# Antibody mutations against a DUF4258 domain-containing protein

The target, a DUF4258 domain-containing protein: MSGKDHVWLDDIIEAIQGGGVRITDHAYEEANADRLKFDEIYFSALLGEVIEEYQDDSPYPSVLIFGQTFGGDPIHSVWAYNETNRWAVLITVYRPDPNLWIGCKVRKR

The starting antibody Fv, numbered sequentially along each chain: VH: QVQLVQSGAEVKKPGASVKVSCKASGYGFKRHDIHWVRQAPGQGLEWMGYIDPYDGGTEYNQKFKDRVTMTRDTSTSTVYMELSSLRSEDTAVYYCARERLGEYSFDYWGQGTLVTVSS VL: DVVMTQSPLSLPVTLGQPASISCRSSQSLLTSNGYNSLHWFQQRPGQSPRRLIYKASYRSSGVPDRFSGSGSGTDFTLKISRVEAEDVGVYYCSQRYQSPITFGGGTKVEIK

Predicted complex (target, then binder):
């Protein structure tokens, strides 16, 4: 399998399902600020769609996933995958602003 | 350690163009938009526009639309702002600033580039 | 364009005392997600701006807890609970609610 970004998504999903998740301090604060519970964040990622890919992220490449809360509200989350320990890392999570995003997937210009 | 390092000061004559660079380091370059904000001597802050390094998309303040061009080079993690048809009122410090994804505001700023337009 | 009006323009303060800066927008900055797209920056003499507060009330990493933001809609306040010498500079509010992004005129904080 040579699809570098497809491997990441599958690895991220597998890590979340197996409980191998690290939440950065920043993402924890953002989740609280946007009143997002972690079970909804995981749900949104597991059923979500990758809408942007950040291969130059440090220390690990990351992806922006569009998903939804249990109630269907849009969520954006940025996830990385640590291949060494096989953990998914939640870097960022927030509710996308519809004034700045078309359909919550494409940036308005 | 996020850094935005800008090119050096420039002195230009009216009617010329200037191209200011902003090299990003310490973060995922494509994940965060880069804005340009200028500050005339003794004055406040004025937004000029931004570029999305992910796809190169731009939005410009209408005031500058016909004179400003923003570009990026993903291989060097660098954005550029070019302002043409310079006037004396374009004398200012020009800042690049990063908009952290999801925060909708400028969390890191470059050191600024003084552009002086004089005859 | 959204007009951002700050007051006061100049704010002399005594070390260790509180300071308060007002920012008013010409229209509501409250988004449908329930946050306000209002942000605060500090510019120390001779330096680039530095973000203090985003979304009206969230303190940026590394910003001392003596800084706080409050308000909603059109009226916002930045407070410094105990002014220190390093707090000298010009403070700006800005909105990212709609294009073009606009800033307040600034409030110059000085130690008297």
């Amino acid at each position: 399998m040579s699809g570098k970004d497809h491997v990441w998504l599958d690895d991220i999903i597998e890590a979340i399902q197996g409980g191998g998740v690290r939440i950065t301090d920043h993402a924890y604060e953002e989740a609280n600020a946007d009143r997002l519970k972690f079970d909804e964040i995981y749900f949104s990622a597991l059923l979500g769609e990758v809408i942007e890919e950040y291969q130059d992220d440090s220390p690990y490449p990351s992806v922006l996933i569009f998903g939804q809360t249990f109630g269907g509200d849009p969520i954006h989350s940025v996830w990385a995958y640590n291949e060494t320990n096989r953990w998914a890392v939640l870097i960022t999570v927030y509710r996308p602003d519809p004034n700045l995003w078309i359909g919550c997937k494409v940036r308005k210009r | 350690q996020v850094q935005l390092v800008q090119s050096g000061a420039e002195v230009k004559k009216p009617g010329a163009s200037v191209k200011v660079s902003c090299k990003a380091s310490g973060y995922g370059f494509k994940r965060h938009d880069i804005h340009w904000v200028r500050q005339a001597p003794g004055q406040g802050l004025e937004w000029m526009g931004y570029i999305d390094p992910y796809d190169g998309g731009t939005e410009y303040n209408q005031k500058f639309k016909d004179r400003v061009t923003m570009t990026r080079d993903t291989s060097t993690s660098t954005v550029y702002m070019e302002l043409s048809s310079l006037r004396s009122e374009d004398t200012a410090v020009y800042y690049c600033a990063r908009e952290r994804l999801g925060e909708y505001s400028f969390d890191y700023w470059g050191q600024g580039t003084l552009v002086t337009v004089s005859s | 364009d959204v007009v951002m009006t700050q007051s006061p323009l100049s704010l002399p303060v005594t070390l260790g005392q509180p300071a308060s800066i007002s920012c008013r927008s010409s229209q509501s900055l409250l988004t449908s997600n329930g946050y306000n797209s209002l942000h605060w920056f500090q510019q120390r003499p001779g330096q680039s701006p530095r973000r203090l507060i985003y979304k009206a009330s969230y303190r940026s990493s590394g910003v001392p807890d003596r800084f706080s933001g409050s308000g909603s809609g059109t009226d916002f306040t930045l407070k410094i609970s105990r002014v220190e010498a390093e707090d000298v500079g010009v403070y700006y509010c800005s909105q990212r609610y709609q294009s073009p992004i606009t800033f307040g005129g600034g409030t110059k904080v000085e130690i008297k």

All structures and binding changes here are computed predictions, not experimental observations.

## Heavy-chain G28R and D52E

In the starting design, our first reference, Gly28 (CDR-H1) hydrogen-bonds through its backbone to target Asp57. Asp52 (CDR-H2) forms salt bridges with target Arg107 and Arg109 but lies near target Glu52. Is the predicted effect of G28R and D52E on affinity positive, negative, or null?

Strongly negative, with no reliable pose. Arginine may crowd the backbone contact, or the longer glutamate may misplace its charge.

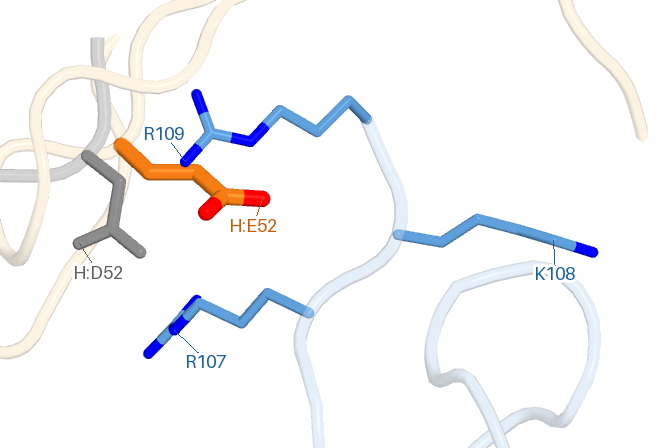
Heavy-chain D52E near target Arg107 and Arg109, with the old side chain gray, the new one orange and target residues blue. In every panel, a dashed line is a polar contact in that particular model; only those that persist from model to model count as bonds in the text.

## Heavy-chain L101F and Y104K

In CDR-H3, Leu101 rests against target Tyr94, while Tyr104 lies against target Asp97 and Leu100 and hydrogen-bonds to the Asp97 backbone. Is this variant worth pursuing for binding?

No, it is predicted to bind far worse, and its placement is uncertain. Lysine probably cannot replace tyrosine's broad ring, and phenylalanine may be too bulky.

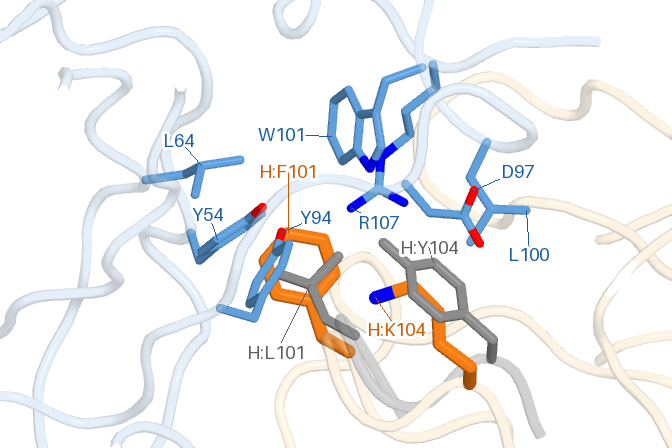
Heavy-chain L101F and Y104K with target Tyr94, Asp97 and Leu100.

## Heavy-chain G102D and light-chain Y35F

Gly102 (CDR-H3) only grazes target Tyr94, and Tyr35 (CDR-L1) hydrogen-bonds to target Asp97. Any binding benefit from these mutations?

None. They are a large predicted liability, leaving no dependable pose. Phenylalanine lacks the hydrogen-bonding hydroxyl, and aspartate may not fit where glycine does.

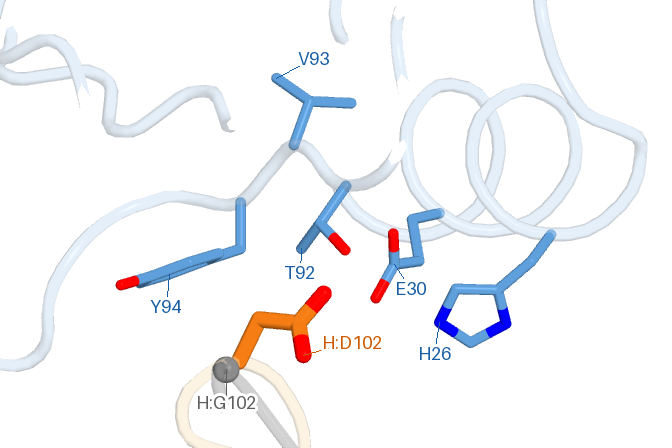
Heavy-chain G102D, overlaid on the reference pose, near target Glu30, Thr92 and Tyr94.

## Heavy-chain F29H and G102T

Phe29 (CDR-H1) makes no lasting target contact, and Gly102 just brushes target Tyr94. Do these mutations raise predicted affinity, lower it, or leave it alone?

They lower it sharply, and the complex cannot be modelled with confidence. Phe29 may support its own loop, while branched threonine could strain CDR-H3.

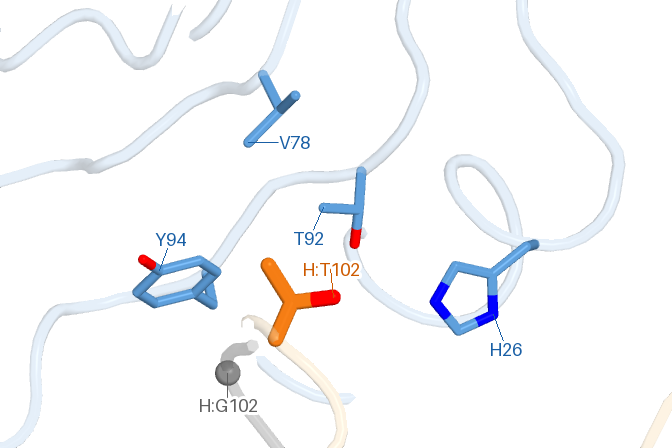
Heavy-chain G102T near target His26, Thr92 and Tyr94.

## Heavy-chain F29G and D33Y

Both sit in CDR-H1, where Phe29 has no steady target partner and Asp33 forms a salt bridge with target Arg107. Does this variant merit pursuing?

No, modelled binding is much weaker, with no trustworthy pose. Tyrosine cannot supply the charge that pairs with Arg107, and losing the Phe29 ring may loosen the loop.

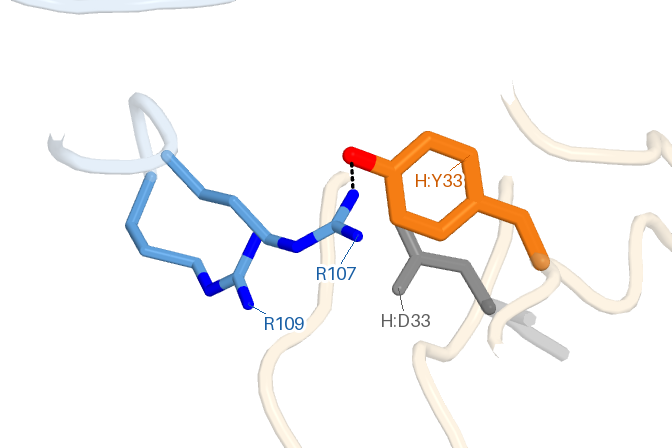
Heavy-chain D33Y beside target Arg107 and Arg109.

## Heavy-chain G57R and light-chain Y97L

Gly57 (CDR-H2) is in marginal contact with target Arg109, as is Tyr97 (CDR-L3) with target Asn99. Does binding benefit from this pair?

No, it is a predicted liability. Leu97 still hardly reaches Asn99. Arg57 lies against target Lys108 and Arg109 and hydrogen-bonds to the Lys108 backbone, but approaches the like-charged target Arg107. Heavy-chain Asp52 also loses its packing and salt bridge with Arg109, suggesting that added positive charge suits this basic stretch poorly.

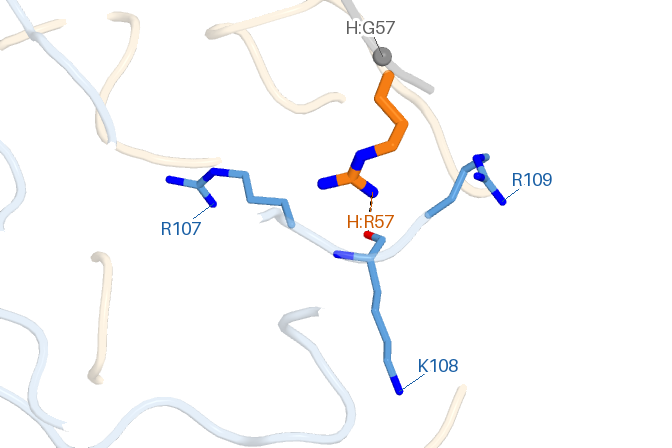
Heavy-chain G57R with target Arg107, Lys108 and Arg109.

## Heavy-chain R31W and light-chain N33E

Arg31 (CDR-H1) presses against target Tyr54, Asp57 and Val78, forming a salt bridge with Asp57. Asn33 (CDR-L1) lies against target Arg95 and hydrogen-bonds to the backbone of Arg95 and Pro96. Which way does predicted affinity move, if at all?

Steeply down, and no convincing pose emerges. Tryptophan gives up the charge pair, and glutamate cannot donate hydrogen bonds as asparagine does; either could be responsible.

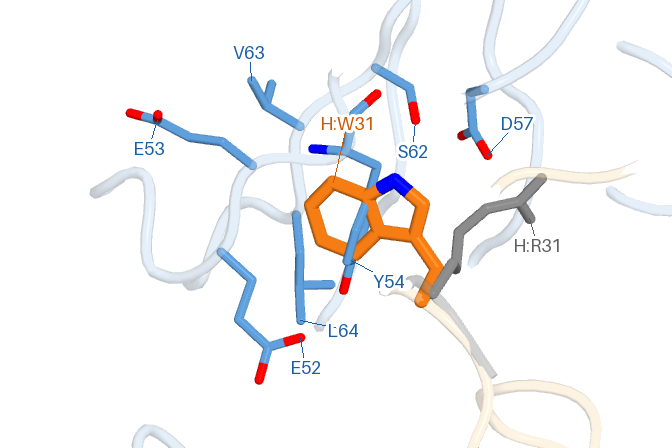
Heavy-chain R31W, overlaid on the reference pose, near target Tyr54, Asp57 and Ser62.

## Heavy-chain L101I and light-chain N33Y

Leu101 contacts target Tyr94, and Asn33 holds the backbone of target Arg95 and Pro96. Is this variant worth taking further?

No, it is expected to bind far worse, and its pose is unresolved. Isoleucine branches closer to the backbone and may fit differently, while tyrosine is probably too long for asparagine's close hydrogen bonds.

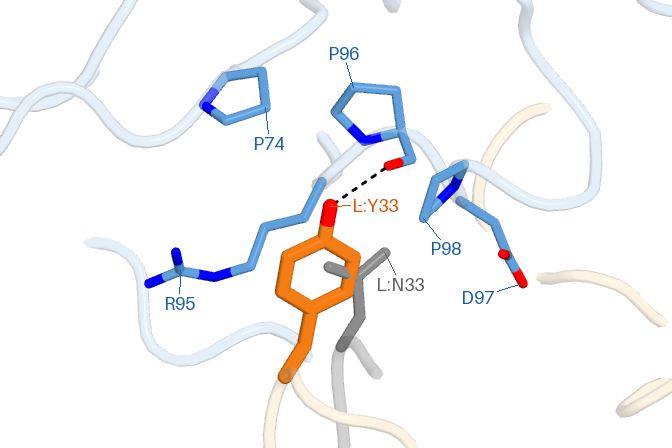
Light-chain N33Y near target Arg95, Pro96 and Asp97.

## Heavy-chain Y54S and light-chain R96I

Heavy-chain Tyr54 (CDR-H2) lies along the target strand of Glu52, Glu53 and Tyr54, hydrogen-bonding to the Glu53 backbone. Arg96 (CDR-L3) leans on target Leu100. Is there any gain in binding?

None: the predicted loss is large, with no settled pose. Serine is probably too small to cover the strand, and isoleucine may fall short of Leu100.

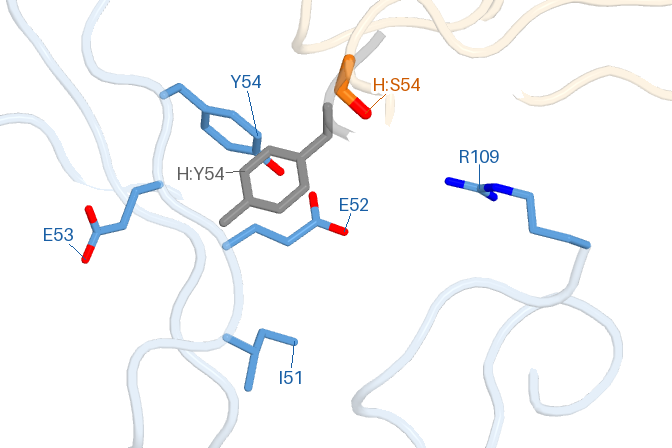
Heavy-chain Y54S beside target Glu52, Glu53 and Tyr54.

## Heavy-chain K30S and L101P

Lys30 (CDR-H1) only skims target Tyr54 and Asp56, while Leu101 rests on target Tyr94. Is the predicted effect positive, negative, or null?

Positive, and this variant becomes the reference. Ser30 hydrogen-bonds to target Asp56 through both backbone and side chain, and Pro101 keeps the Tyr94 contact. The new bonds plausibly help, and proline may stiffen CDR-H3 in a way phenylalanine and isoleucine cannot, though neither mutation is tested alone.

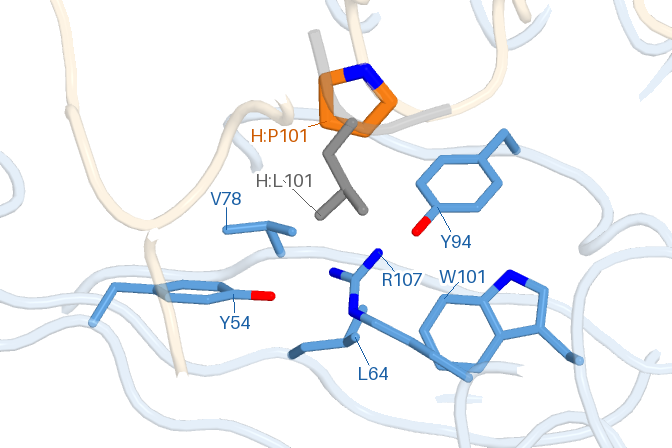
Heavy-chain L101P near target Tyr54, Val78 and Tyr94.

## Heavy-chain G102E and light-chain R96D

Gly102 scarcely meets target Tyr94, and Arg96 sits against target Leu100. Is this variant worth pursuing?

No, predicted binding is far worse. Glu102 contacts target Tyr94, Asp97 and Leu100 and hydrogen-bonds to Trp101 and the Asp97 backbone. However, the pose shifts, Asp96 has no steady partner, and heavy-chain Asp33 and Asp52 lose contacts with target Arg107, including the Asp33 salt bridge. The local gains apparently cost too much elsewhere.

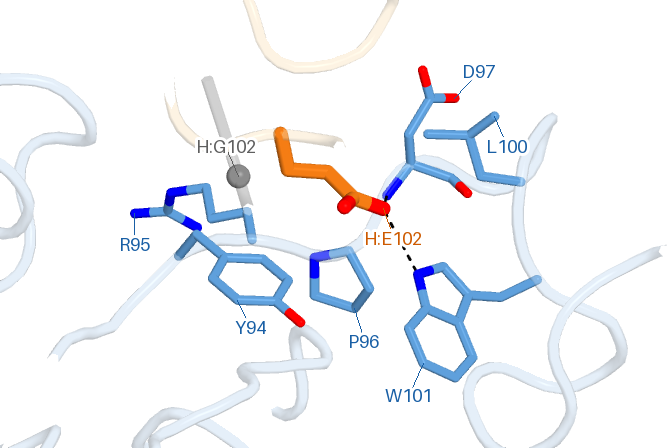
Heavy-chain G102E with target Tyr94, Asp97, Leu100 and Trp101.

## Heavy-chain S30I and Y54D

Ser30 hydrogen-bonds to target Asp56, and heavy-chain Tyr54 covers the strand around target Glu53. Any binding benefit here?

None. The pair is a severe predicted liability, without a credible pose. Isoleucine has no hydroxyl for Asp56, and aspartate replaces a ring with a charge that target Glu52 and Glu53 would likely repel.

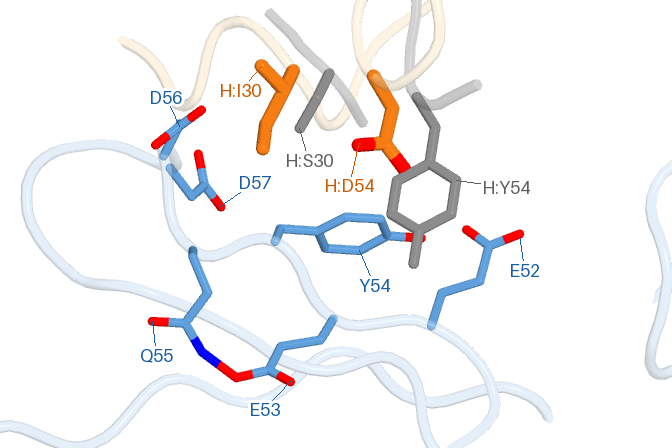
Heavy-chain S30I and Y54D along the target from Glu52 to Asp57.

## Light-chain Y58N and R96Y

In the reference, Tyr58 (CDR-L2) touches target Ala33 and hydrogen-bonds to its backbone, while Arg96 contacts target Leu100. Does predicted affinity rise, fall, or hold?

It rises, making this the new reference. Asn58 still touches Ala33, without the hydrogen bond, and Tyr96 packs against Leu100. A long aromatic side chain may suit that leucine better than arginine, isoleucine or aspartate, but the contacts do not clearly explain the gain.

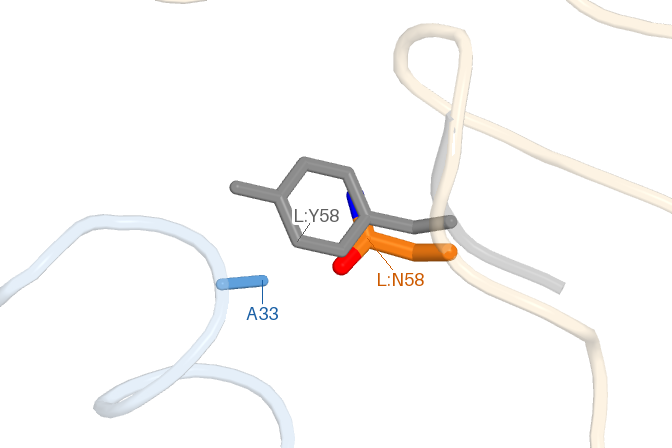
Light-chain Y58N beside target Ala33.

## Heavy-chain R100Y and light-chain Y35N

Arg100 (CDR-H3) lies against target His26 and hydrogen-bonds to it. Tyr35 now rests against target Asp34. Does this variant deserve pursuing?

Yes, it is predicted to bind better and takes over as the reference. Tyr100 keeps both His26 interactions and also reaches target Thr92. Asn35 hydrogen-bonds to target Asp34 and Arg35, which a phenylalanine side chain could not do. Nearby, light-chain Thr31 gains contact with target Asp97, and light-chain Asn33 adds a backbone hydrogen bond to Arg35. Both mutations may contribute, through broader packing and a closer-fitting CDR-L1.

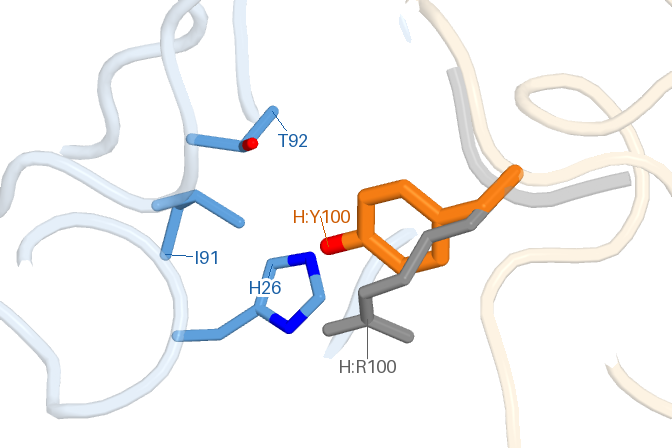
Heavy-chain R100Y with target His26, Ile91 and Thr92.

## Heavy-chain G102K and light-chain N58M

Gly102 lightly touches target Tyr94, and Asn58 rests on target Ala33. Any benefit from these mutations?

None; they carry a heavy predicted penalty. Met58 keeps the Ala33 contact, while Lys102 lies against target Tyr94 and Trp101, near the like-charged Arg107. The pose shifts, separating heavy-chain Tyr100 from target Thr92 and Pro101 from target Tyr94, and breaking the hydrogen bond between heavy-chain Glu103 and target His26. Lysine probably pushes CDR-H3 out of place.

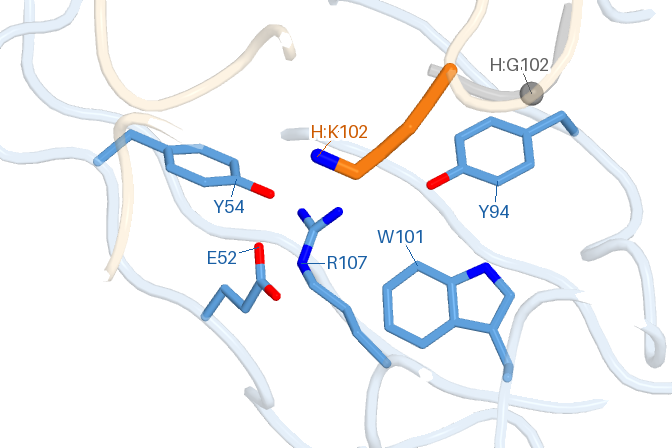
Heavy-chain G102K near target Tyr94, Trp101 and Arg107.

## Heavy-chain E59Q and G102Y

Glu59 (CDR-H2) has no persistent target contact, and Gly102 sits at the edge of target Tyr94. Is the modelled effect on affinity positive, negative, or null?

Strongly negative, with no reliable pose. The conservative glutamine seems a less likely cause than a bulky ring in glycine's place.

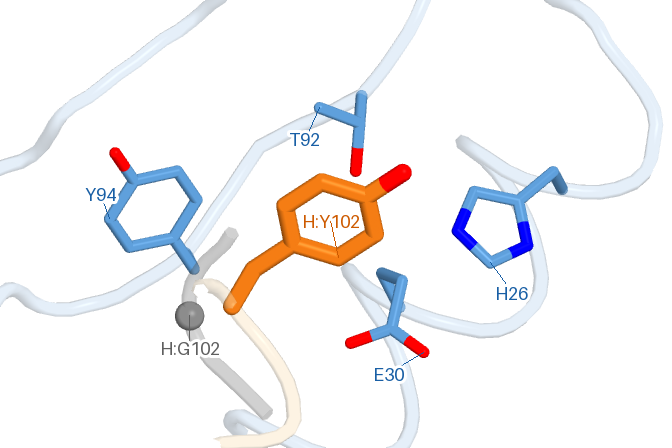
Heavy-chain G102Y near target His26, Glu30 and Tyr94.

## The design carried forward

The best design combines heavy-chain K30S, R100Y and L101P with light-chain Y35N, Y58N and R96Y. It is predicted to bind far better than the start, with a confidently modelled interface.

Its sequence: VH: QVQLVQSGAEVKKPGASVKVSCKASGYGFSRHDIHWVRQAPGQGLEWMGYIDPYDGGTEYNQKFKDRVTMTRDTSTSTVYMELSSLRSEDTAVYYCAREYPGEYSFDYWGQGTLVTVSS VL: DVVMTQSPLSLPVTLGQPASISCRSSQSLLTSNGNNSLHWFQQRPGQSPRRLIYKASNRSSGVPDRFSGSGSGTDFTLKISRVEAEDVGVYYCSQYYQSPITFGGGTKVEIK

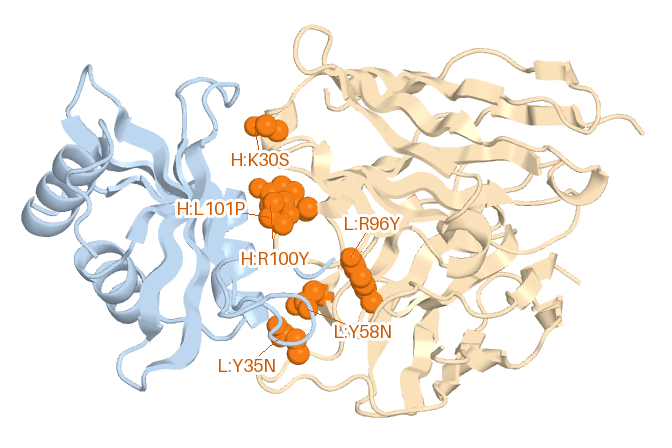
The final complex, with the target pale blue, the antibody pale orange and the mutated side chains as orange spheres.

## What does this target want from a binder?

On the heavy chain, the predictions favor complementary charges: Arg31 for target Asp57, Asp33 for target Arg107, and Asp52 and Asp55 for target Arg109. They favor a small hydrogen-bonding serine at 30 for target Asp56, and tyrosine at 54 along the strand around target Glu53. In CDR-H3, Tyr100 and Glu103 hydrogen-bond to target His26, compact Pro101 meets target Tyr94, and Tyr104 covers target Asp97 and Leu100.

On the light chain, they favor short amides at 33 and 35, which hydrogen-bond to target Asp34, Arg35 and the Arg95–Pro96 backbone, and an aromatic ring at 96 against target Leu100. Light-chain Tyr54 and Lys55 add polar contacts with target Glu30 and Asp34, respectively.

Because mutations come in pairs, individual credit and blame remain inferences. Still, the predictions argue against adding positive charge near target Arg107, removing salt bridges, or replacing heavy-chain Phe29, Tyr54 or light-chain Asn33. Above all, they favor keeping heavy-chain Gly102: whether its replacement is acidic, basic, polar or aromatic, the variant is predicted to bind far worse.